# Designing a minibinder against a Pseudomonas DUF1652 protein

A phenylalanine on a loop of the target is the most distinctive residue of this site, offering an aromatic ring beside helices that mix greasy and positively charged side chains. The target is a DUF1652 domain-containing protein from an unclassified Pseudomonas, and the binder has 73 residues. Every structure and binding effect described here is a computed prediction, not a measurement.

Target sequence: MPLLDTPGQSLRPDAWSPNQAHCRVQYQLLADIEADILCRVLNHFALQFLIPQRVSVQQQESTLQVEVELDGLSWHRAGVIADKLRNLISVSSVELAMVEPSRLQAAG

Starting binder: SNNYIRKFIAAYLDGNGLSELFRNASPEEREILSEVADEIEAILEAEGLPVDLFTFDPPGPRVKEVLERVAAQ

The two are predicted to dock like this:
């Protein structure tokens, strides 16, 4: 375990347990236009004190396109939230992606 | 962990307590509370009551009964 030999940490995950480390994620949702849909989506973050760094909303004729970007959660937790969002009646799709920690650096 | 389950259930049944519970928790405690939510949802699913705990919708009476029983143990 020399790659993970960090003193003072009680819990270093093994290399093949990536879902426990915190990551930055982006959700992209398509939903019906309803008065409370944005609030219901954001409650999944707010009630867990997960604070979105960016929320973007675009209304089209019959759909609402919502993007939520945040960090401070594991990939596993992000997936659980995505599944809960998919279960909302007015949400037709949810795409979840990991945002690389060096996203700004990747432009170089 | 039994203490965190009781705290979670109490906050959830209070109607506005989850937000305050998570806000006042340390980052380490928030990880524990997230896992506790998974455990509680699994208990409810085993009782035939699949539910998403992260909502402002009030719990139904069967959900409340199960959770009060769990918290009393």

Swaps are always in the binder, and the partners they touch belong to the target. Each trial is built on, and compared with, the best design so far.

## 1. Positions 30, 52 and 55

Changing arginine 30 to phenylalanine, aspartate 52 to glutamate and threonine 55 to valine is computed to be strongly unfavorable. In the starting design, Arg30 on helix 3 lies against the target's Phe49. In the following loop, Asp52 hydrogen-bonds to His44 and forms a salt bridge with Lys84, while Thr55 grazes Arg40 and Leu47. The variant cannot be placed reliably, so new contacts are unknown.

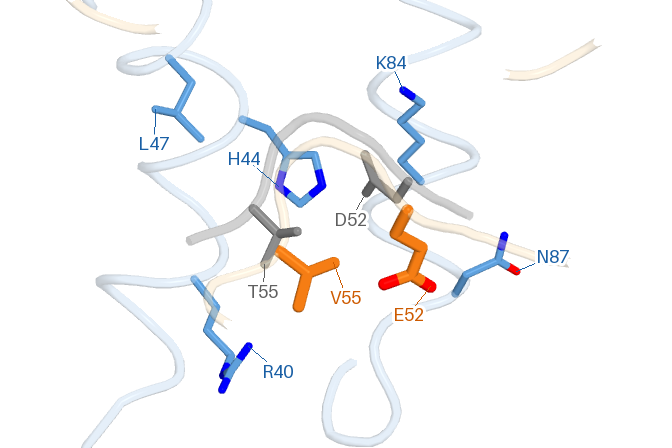
Aspartate 52 to glutamate and threonine 55 to valine, overlaid on the earlier pose near Arg40, His44, Leu47 and Lys84, with old side chains gray, new ones orange and target residues blue. Dashes in these pictures mark polar contacts in a single prediction; the text goes by what most predictions agree on, which may be fewer bonds.

## 2. Positions 31, 34 and 56

With glutamate 31 to glutamine, serine 34 to proline and phenylalanine 56 to leucine, the predicted effect is sharply negative. Glu31 normally hydrogen-bonds to the target's His22, Ser34 brushes Gln48 and Arg77, and the loop residue Phe56 rests on Asn43. No dependable pose emerges. Proline may distort helix 3, though its effect is not isolated.

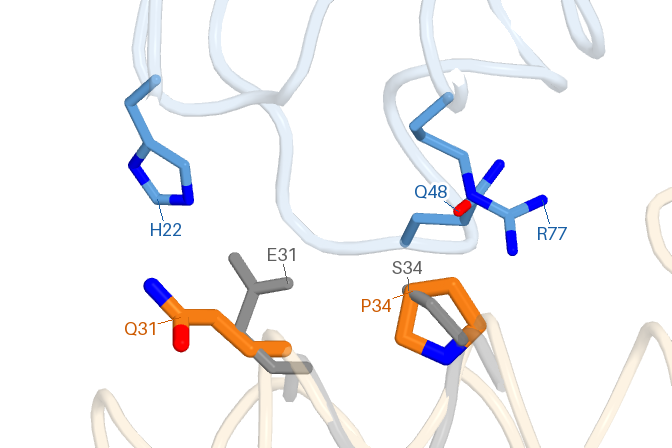
Glutamate 31 to glutamine and serine 34 to proline, overlaid on the earlier pose by the target's His22, Gln48 and Arg77.

## 3. Positions 23, 54 and 55

Swapping arginine 23 to leucine, phenylalanine 54 to leucine and threonine 55 to aspartate is expected to reduce affinity greatly. Arg23 on helix 2 leans on the target's Phe49, and the loop's Phe54 covers His44, Leu47 and Gln48. Leucine may fill these spaces less well, but the placement is too uncertain to tell.

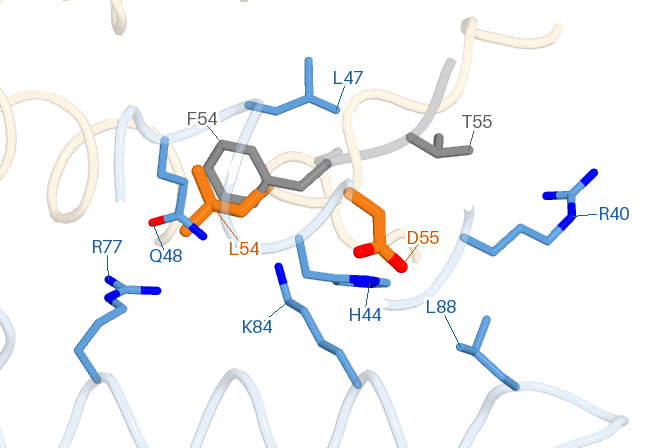
Phenylalanine 54 to leucine and threonine 55 to aspartate, overlaid on the earlier pose near the target's Arg40, His44, Leu47 and Gln48.

## 4. Positions 22 and 55

The variant with phenylalanine 22 to leucine and threonine 55 to valine is far inferior by the score. Phe22 on helix 2 sits against the target's Leu47 and Gln48, and this starting pose may rely on its broad ring. Valine also removes a hydroxyl at the interface's edge. No convincing complex is predicted.

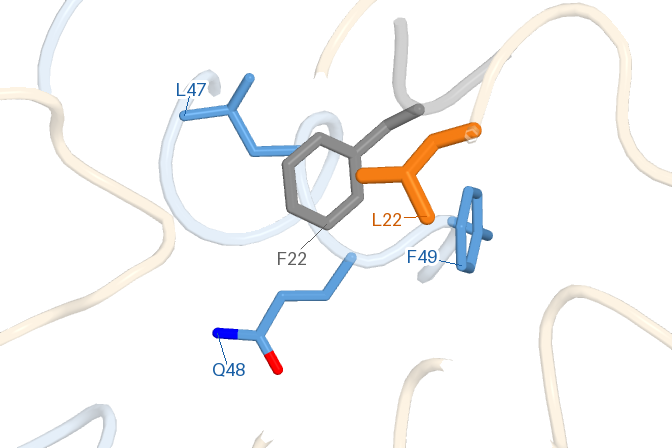
Phenylalanine 22 to leucine beside the target's Leu47, Gln48 and Phe49.

## 5. Positions 19, 52 and 54

Serine 19 to isoleucine, aspartate 52 to isoleucine and phenylalanine 54 to tyrosine together are computed to be very unfavorable. Ser19 on helix 2 originally touches the target's Leu47. Isoleucine cannot reproduce Asp52's salt bridge, and tyrosine adds a hydroxyl to a packing ring. Either could matter, but the new pose is unresolved.

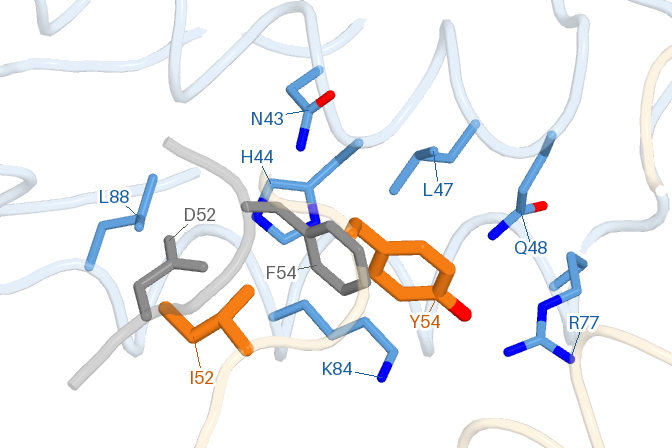
Phenylalanine 54 to tyrosine and aspartate 52 to isoleucine near the target's His44, Leu47, Gln48 and Lys84.

## 6. Positions 22 and 34

For phenylalanine 22 to leucine with serine 34 to alanine, the predicted effect is negative. Alanine generally suits a helix, and Ser34 has only glancing contacts to lose, so the missing ring against the target's Leu47 and Gln48 seems the likelier cause. The binder again lacks a trustworthy position.

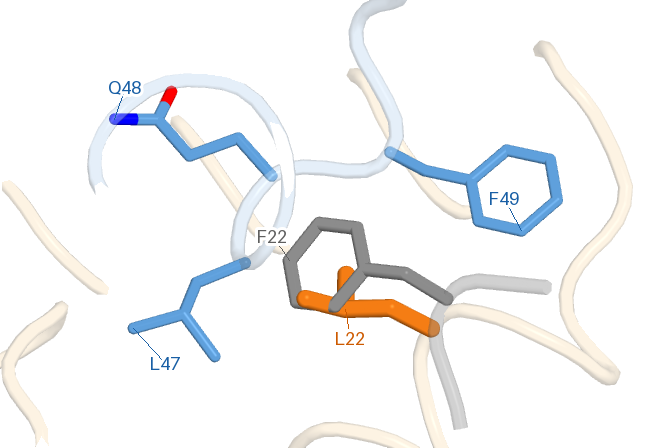
Phenylalanine 22 to leucine, with the target's Leu47, Gln48 and Phe49.

## 7. Positions 19 and 22

Combining serine 19 to glutamine with phenylalanine 22 to leucine is expected to reduce affinity substantially. Both original side chains touch the target's Leu47, so helix 2's hold there may be disturbed. The prediction supplies no usable new contacts.

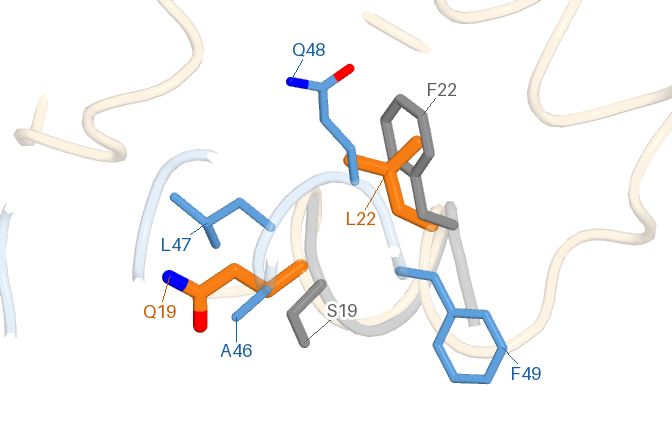
Phenylalanine 22 to leucine and serine 19 to glutamine, overlaid on the earlier pose by the target's Leu47, Gln48 and Phe49.

## 8. Positions 34 and 56

Serine 34 to phenylalanine plus phenylalanine 56 to tyrosine is markedly inferior by the score. A ring at position 34 could crowd the target's Gln48 and Arg77, while tyrosine makes the side chain on Asn43 more polar. With the docking uncertain, crowding is only a guess.

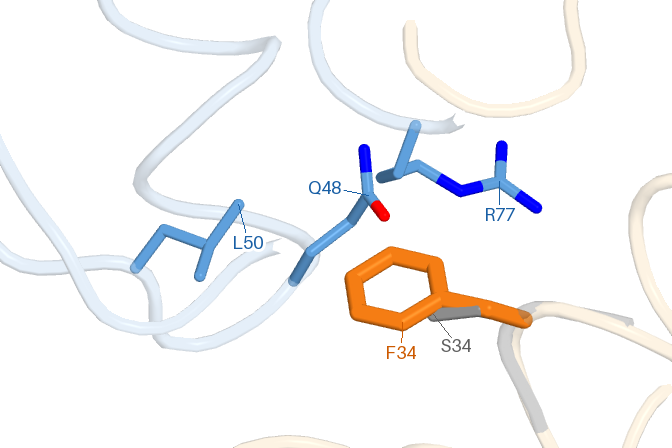
Serine 34 to phenylalanine, overlaid on the earlier pose near the target's Gln48, Leu50 and Arg77.

## 9. Positions 22, 52 and 53

Changing phenylalanine 22 to glutamate, aspartate 52 to tyrosine and leucine 53 to tyrosine has a large negative predicted effect. This introduces charge where a ring meets the target's Leu47 and removes the charge paired with Lys84. Leu53, in the loop, has no lasting target contact. No credible pose results, and the starting design remains the best design so far.

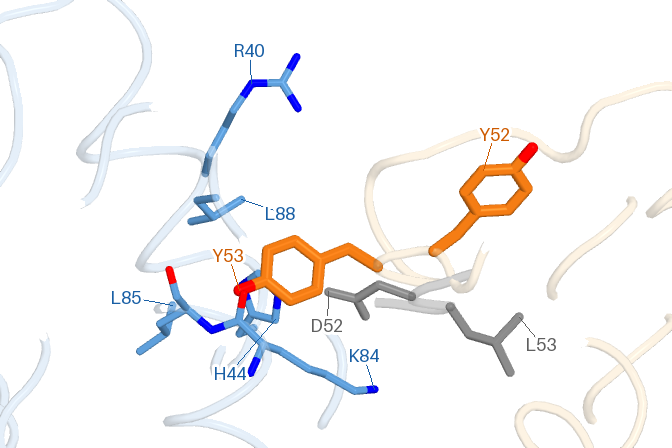
Leucine 53 to tyrosine and aspartate 52 to tyrosine, overlaid on the earlier pose near the target's Arg40, His44 and Lys84.

## 10. Positions 22, 34 and 38

Phenylalanine 22 to leucine, serine 34 to alanine and aspartate 38 to tyrosine are expected to enhance affinity greatly, and all are carried forward. Asp38 on helix 3 only skims the target's His76. Tyr38 instead nestles against Gln48, Arg77, Val80 and Lys84, and hydrogen-bonds to Gln48 and Arg77. Tyrosine plausibly suits this patch because its ring can cover valine and the carbon chains of arginine and lysine while its hydroxyl meets polar groups.

The pose shifts. Leu22 now lies on the target's Phe49, and Ala34 on Arg77. The binder's Glu35 gains a hydrogen bond to His76, Val36 reaches Trp16, and Glu39 reaches Arg12. Meanwhile, Asp52 and Phe54 leave His44, and Phe56 leaves Asn43.

Trial 6 differs only in lacking the tyrosine, so that swap makes the difference in this background. Whether Leu22 and Ala34 help it is untested.

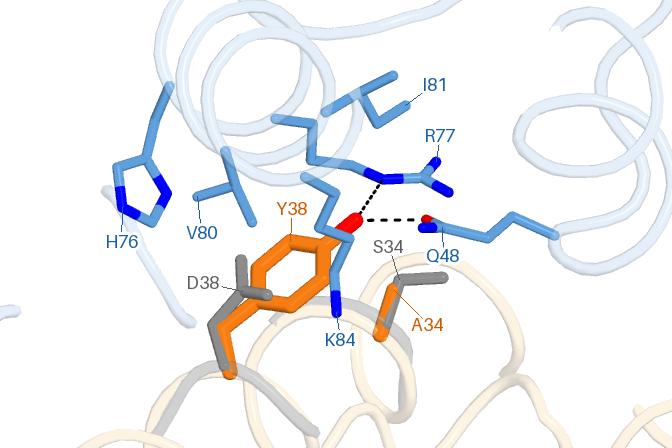
Aspartate 38 to tyrosine and serine 34 to alanine near the target's Gln48, His76, Arg77, Val80 and Lys84, with the old binder overlaid on the new pose.

## 11. Positions 30 and 54

Arginine 30 to glutamine with phenylalanine 54 to leucine is computed to be highly unfavorable. Where Arg30 rests on the target's Phe49, Gln30 just grazes Phe49 and Arg77. Leu54 likewise keeps only faint contact with Leu47 and Gln48. The pose moves, and the binder's Glu39 loses its packing and salt bridge with Arg12. Both replacements appear too small to maintain the fit.

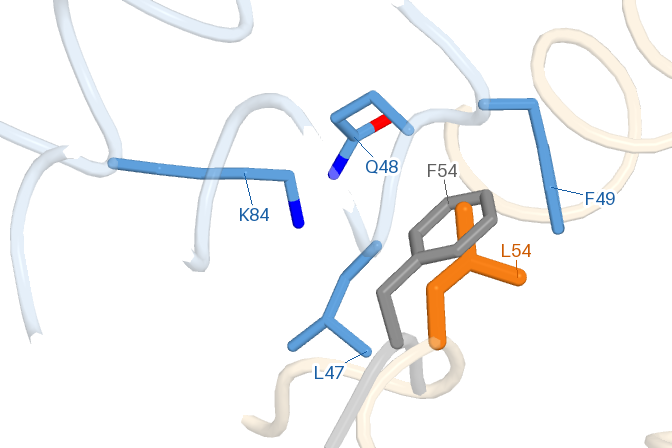
Phenylalanine 54 to leucine near the target's Leu47, Gln48, Phe49 and Lys84.

## 12. Positions 19 and 57

With serine 19 to glutamine and aspartate 57 to glutamine, the design is superior by the score and becomes the best design so far. Ser19 has no steady partner in the shifted pose, and Gln19 merely brushes the target's Phe49. Loop position 57, whose aspartate pairs with Arg40 in the starting design, has no steady partner before or after this swap. The binder also loses Tyr38's hydrogen bond to Arg77 and the packing of Val36 on Trp16 and Glu39 on Arg12. The contacts do not explain the gain.

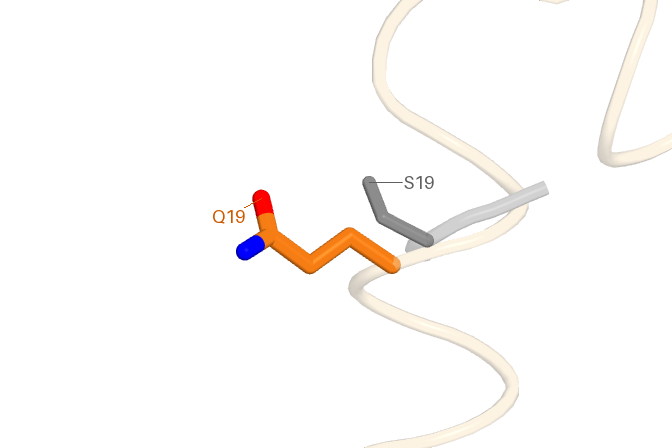
Serine 19 to glutamine, with no target residue near enough to draw.

## 13. Positions 23 and 38

The predicted effect of arginine 23 to alanine and tyrosine 38 to histidine is strongly negative. Alanine removes most of a side chain lying on the target's Phe49. Histidine is smaller and more polar than tyrosine, and may neither cover Val80 nor reach Gln48 as well. The binder's position becomes uncertain.

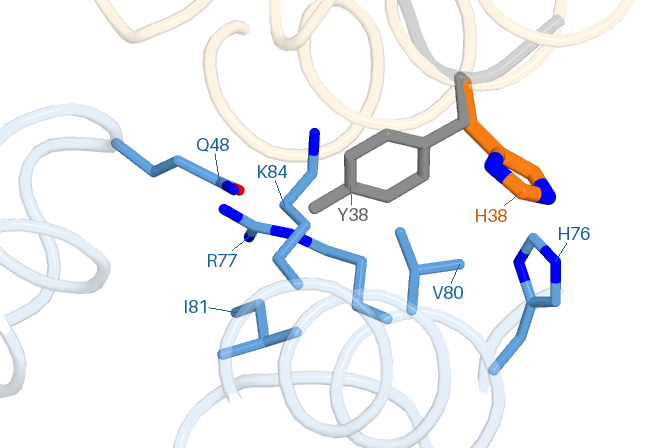
Tyrosine 38 to histidine, overlaid on the earlier pose among the target's Gln48, Arg77, Val80 and Lys84.

## 14. Positions 22 and 52

Swapping leucine 22 to glutamate and aspartate 52 to glutamate is expected to reduce affinity sharply. The binder adopts a different pose. Glu22 still touches the target's Phe49, though a carboxylate is usually a poor partner for an aromatic face. Glu52 forms a salt bridge with Arg40 in place of Lys84, so keeping the charge does not preserve the pairing here.

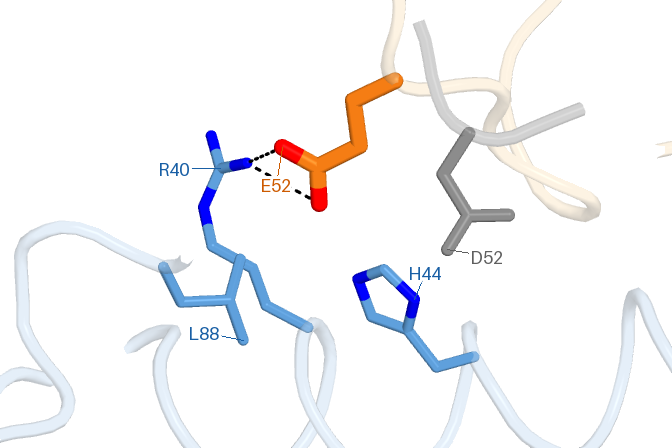
Aspartate 52 to glutamate near the target's Arg40, His44 and Leu88, with the old binder overlaid on the new pose.

## 15. Positions 52 and 56

Aspartate 52 to leucine and phenylalanine 56 to methionine leave the design far inferior by the score, with no reliable placement. Phe56 no longer has a steady target contact to lose, which makes Asp52's salt bridge with the target's Lys84 the more obvious suspect.

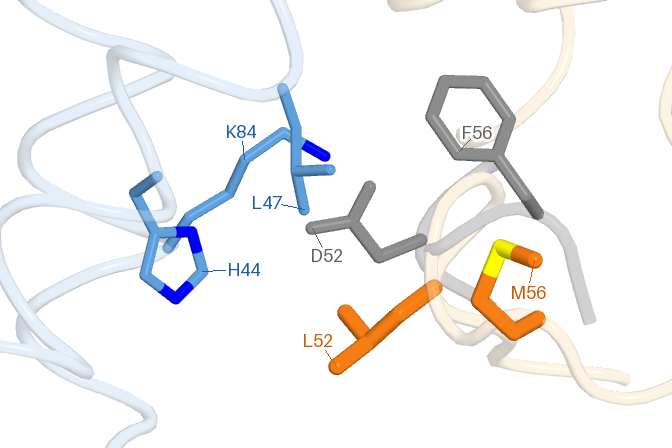
Aspartate 52 to leucine and phenylalanine 56 to methionine, overlaid on the earlier pose by the target's His44, Leu47 and Lys84.

## 16. Positions 1, 31 and 41

Serine 1 to isoleucine, glutamate 31 to isoleucine and glutamate 41 to tyrosine are computed to be very unfavorable. Ser1, at the chain's tip, has no regular partner. On helix 3, isoleucine cannot make Glu31's hydrogen bond to the target's His22, nor tyrosine Glu41's salt bridge to Lys84. Those losses may explain why no clear pose appears.

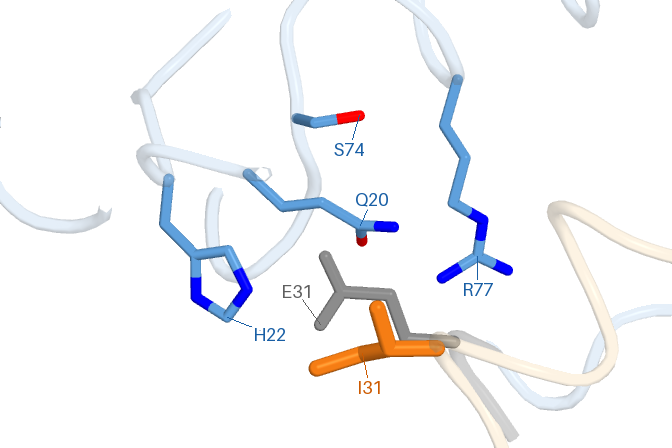
Glutamate 31 to isoleucine, overlaid on the earlier pose near the target's Gln20, His22, Ser74 and Arg77.

## 17. Positions 31, 38 and 41

For glutamate 31 to alanine, tyrosine 38 to phenylalanine and glutamate 41 to methionine, the predicted effect is large and negative. Together they remove the polar groups that meet the target's His22, Gln48 and Lys84. The complex is poorly defined, suggesting that nonpolar side chains are not enough here, although the tyrosine hydroxyl is not tested alone.

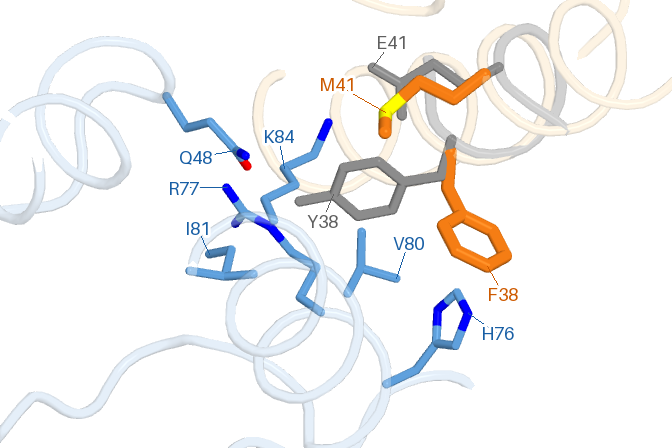
Tyrosine 38 to phenylalanine and glutamate 41 to methionine, overlaid on the earlier pose by the target's Gln48, Arg77, Val80 and Lys84.

## The resulting design

The best design overall comes from trial 12 and carries Gln19, Leu22, Ala34, Tyr38 and Gln57. It is far superior to the start by the score, and its interface is predicted with confidence.

Final binder: SNNYIRKFIAAYLDGNGLQELLRNASPEEREILAEVAYEIEAILEAEGLPVDLFTFQPPGPRVKEVLERVAAQ

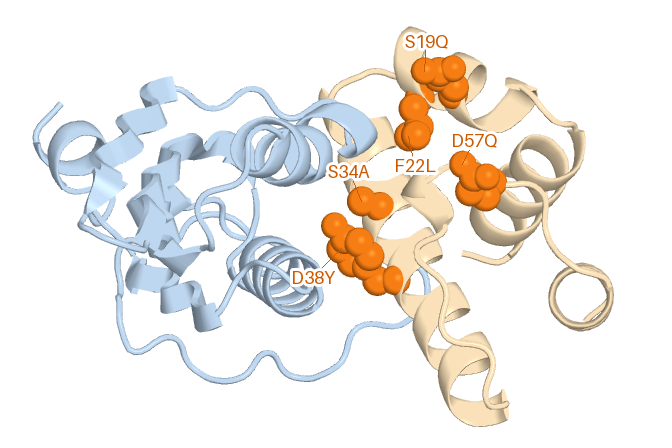
The whole final complex, with the target pale blue, the binder pale orange and side chains that differ from the start as orange spheres.

## What this target wants

The predictions favor a tyrosine at binder position 38, packed among the target's Gln48, Arg77, Val80 and Lys84 and hydrogen-bonded to Gln48. This is the best-supported choice, since the others rest on grouped swaps.

Around it, they favor a small Ala34 against the target's Arg77, a nonpolar Leu22 with the long Arg23 and Arg30 against Phe49, and an aromatic Phe54 over Leu47 and Gln48. Acidic binder residues supply the polar links: Glu31 to His22, Glu35 to His76, and Glu41 and Asp52 to Lys84.

They argue against shrinking the arginines or Phe54, placing an acid at 22, putting proline or a bulky ring at 34, lengthening Asp52, or trading the polar links for nonpolar side chains. Context matters too: Leu22 and Gln19 appear in inferior designs without Tyr38, yet both belong to the best one.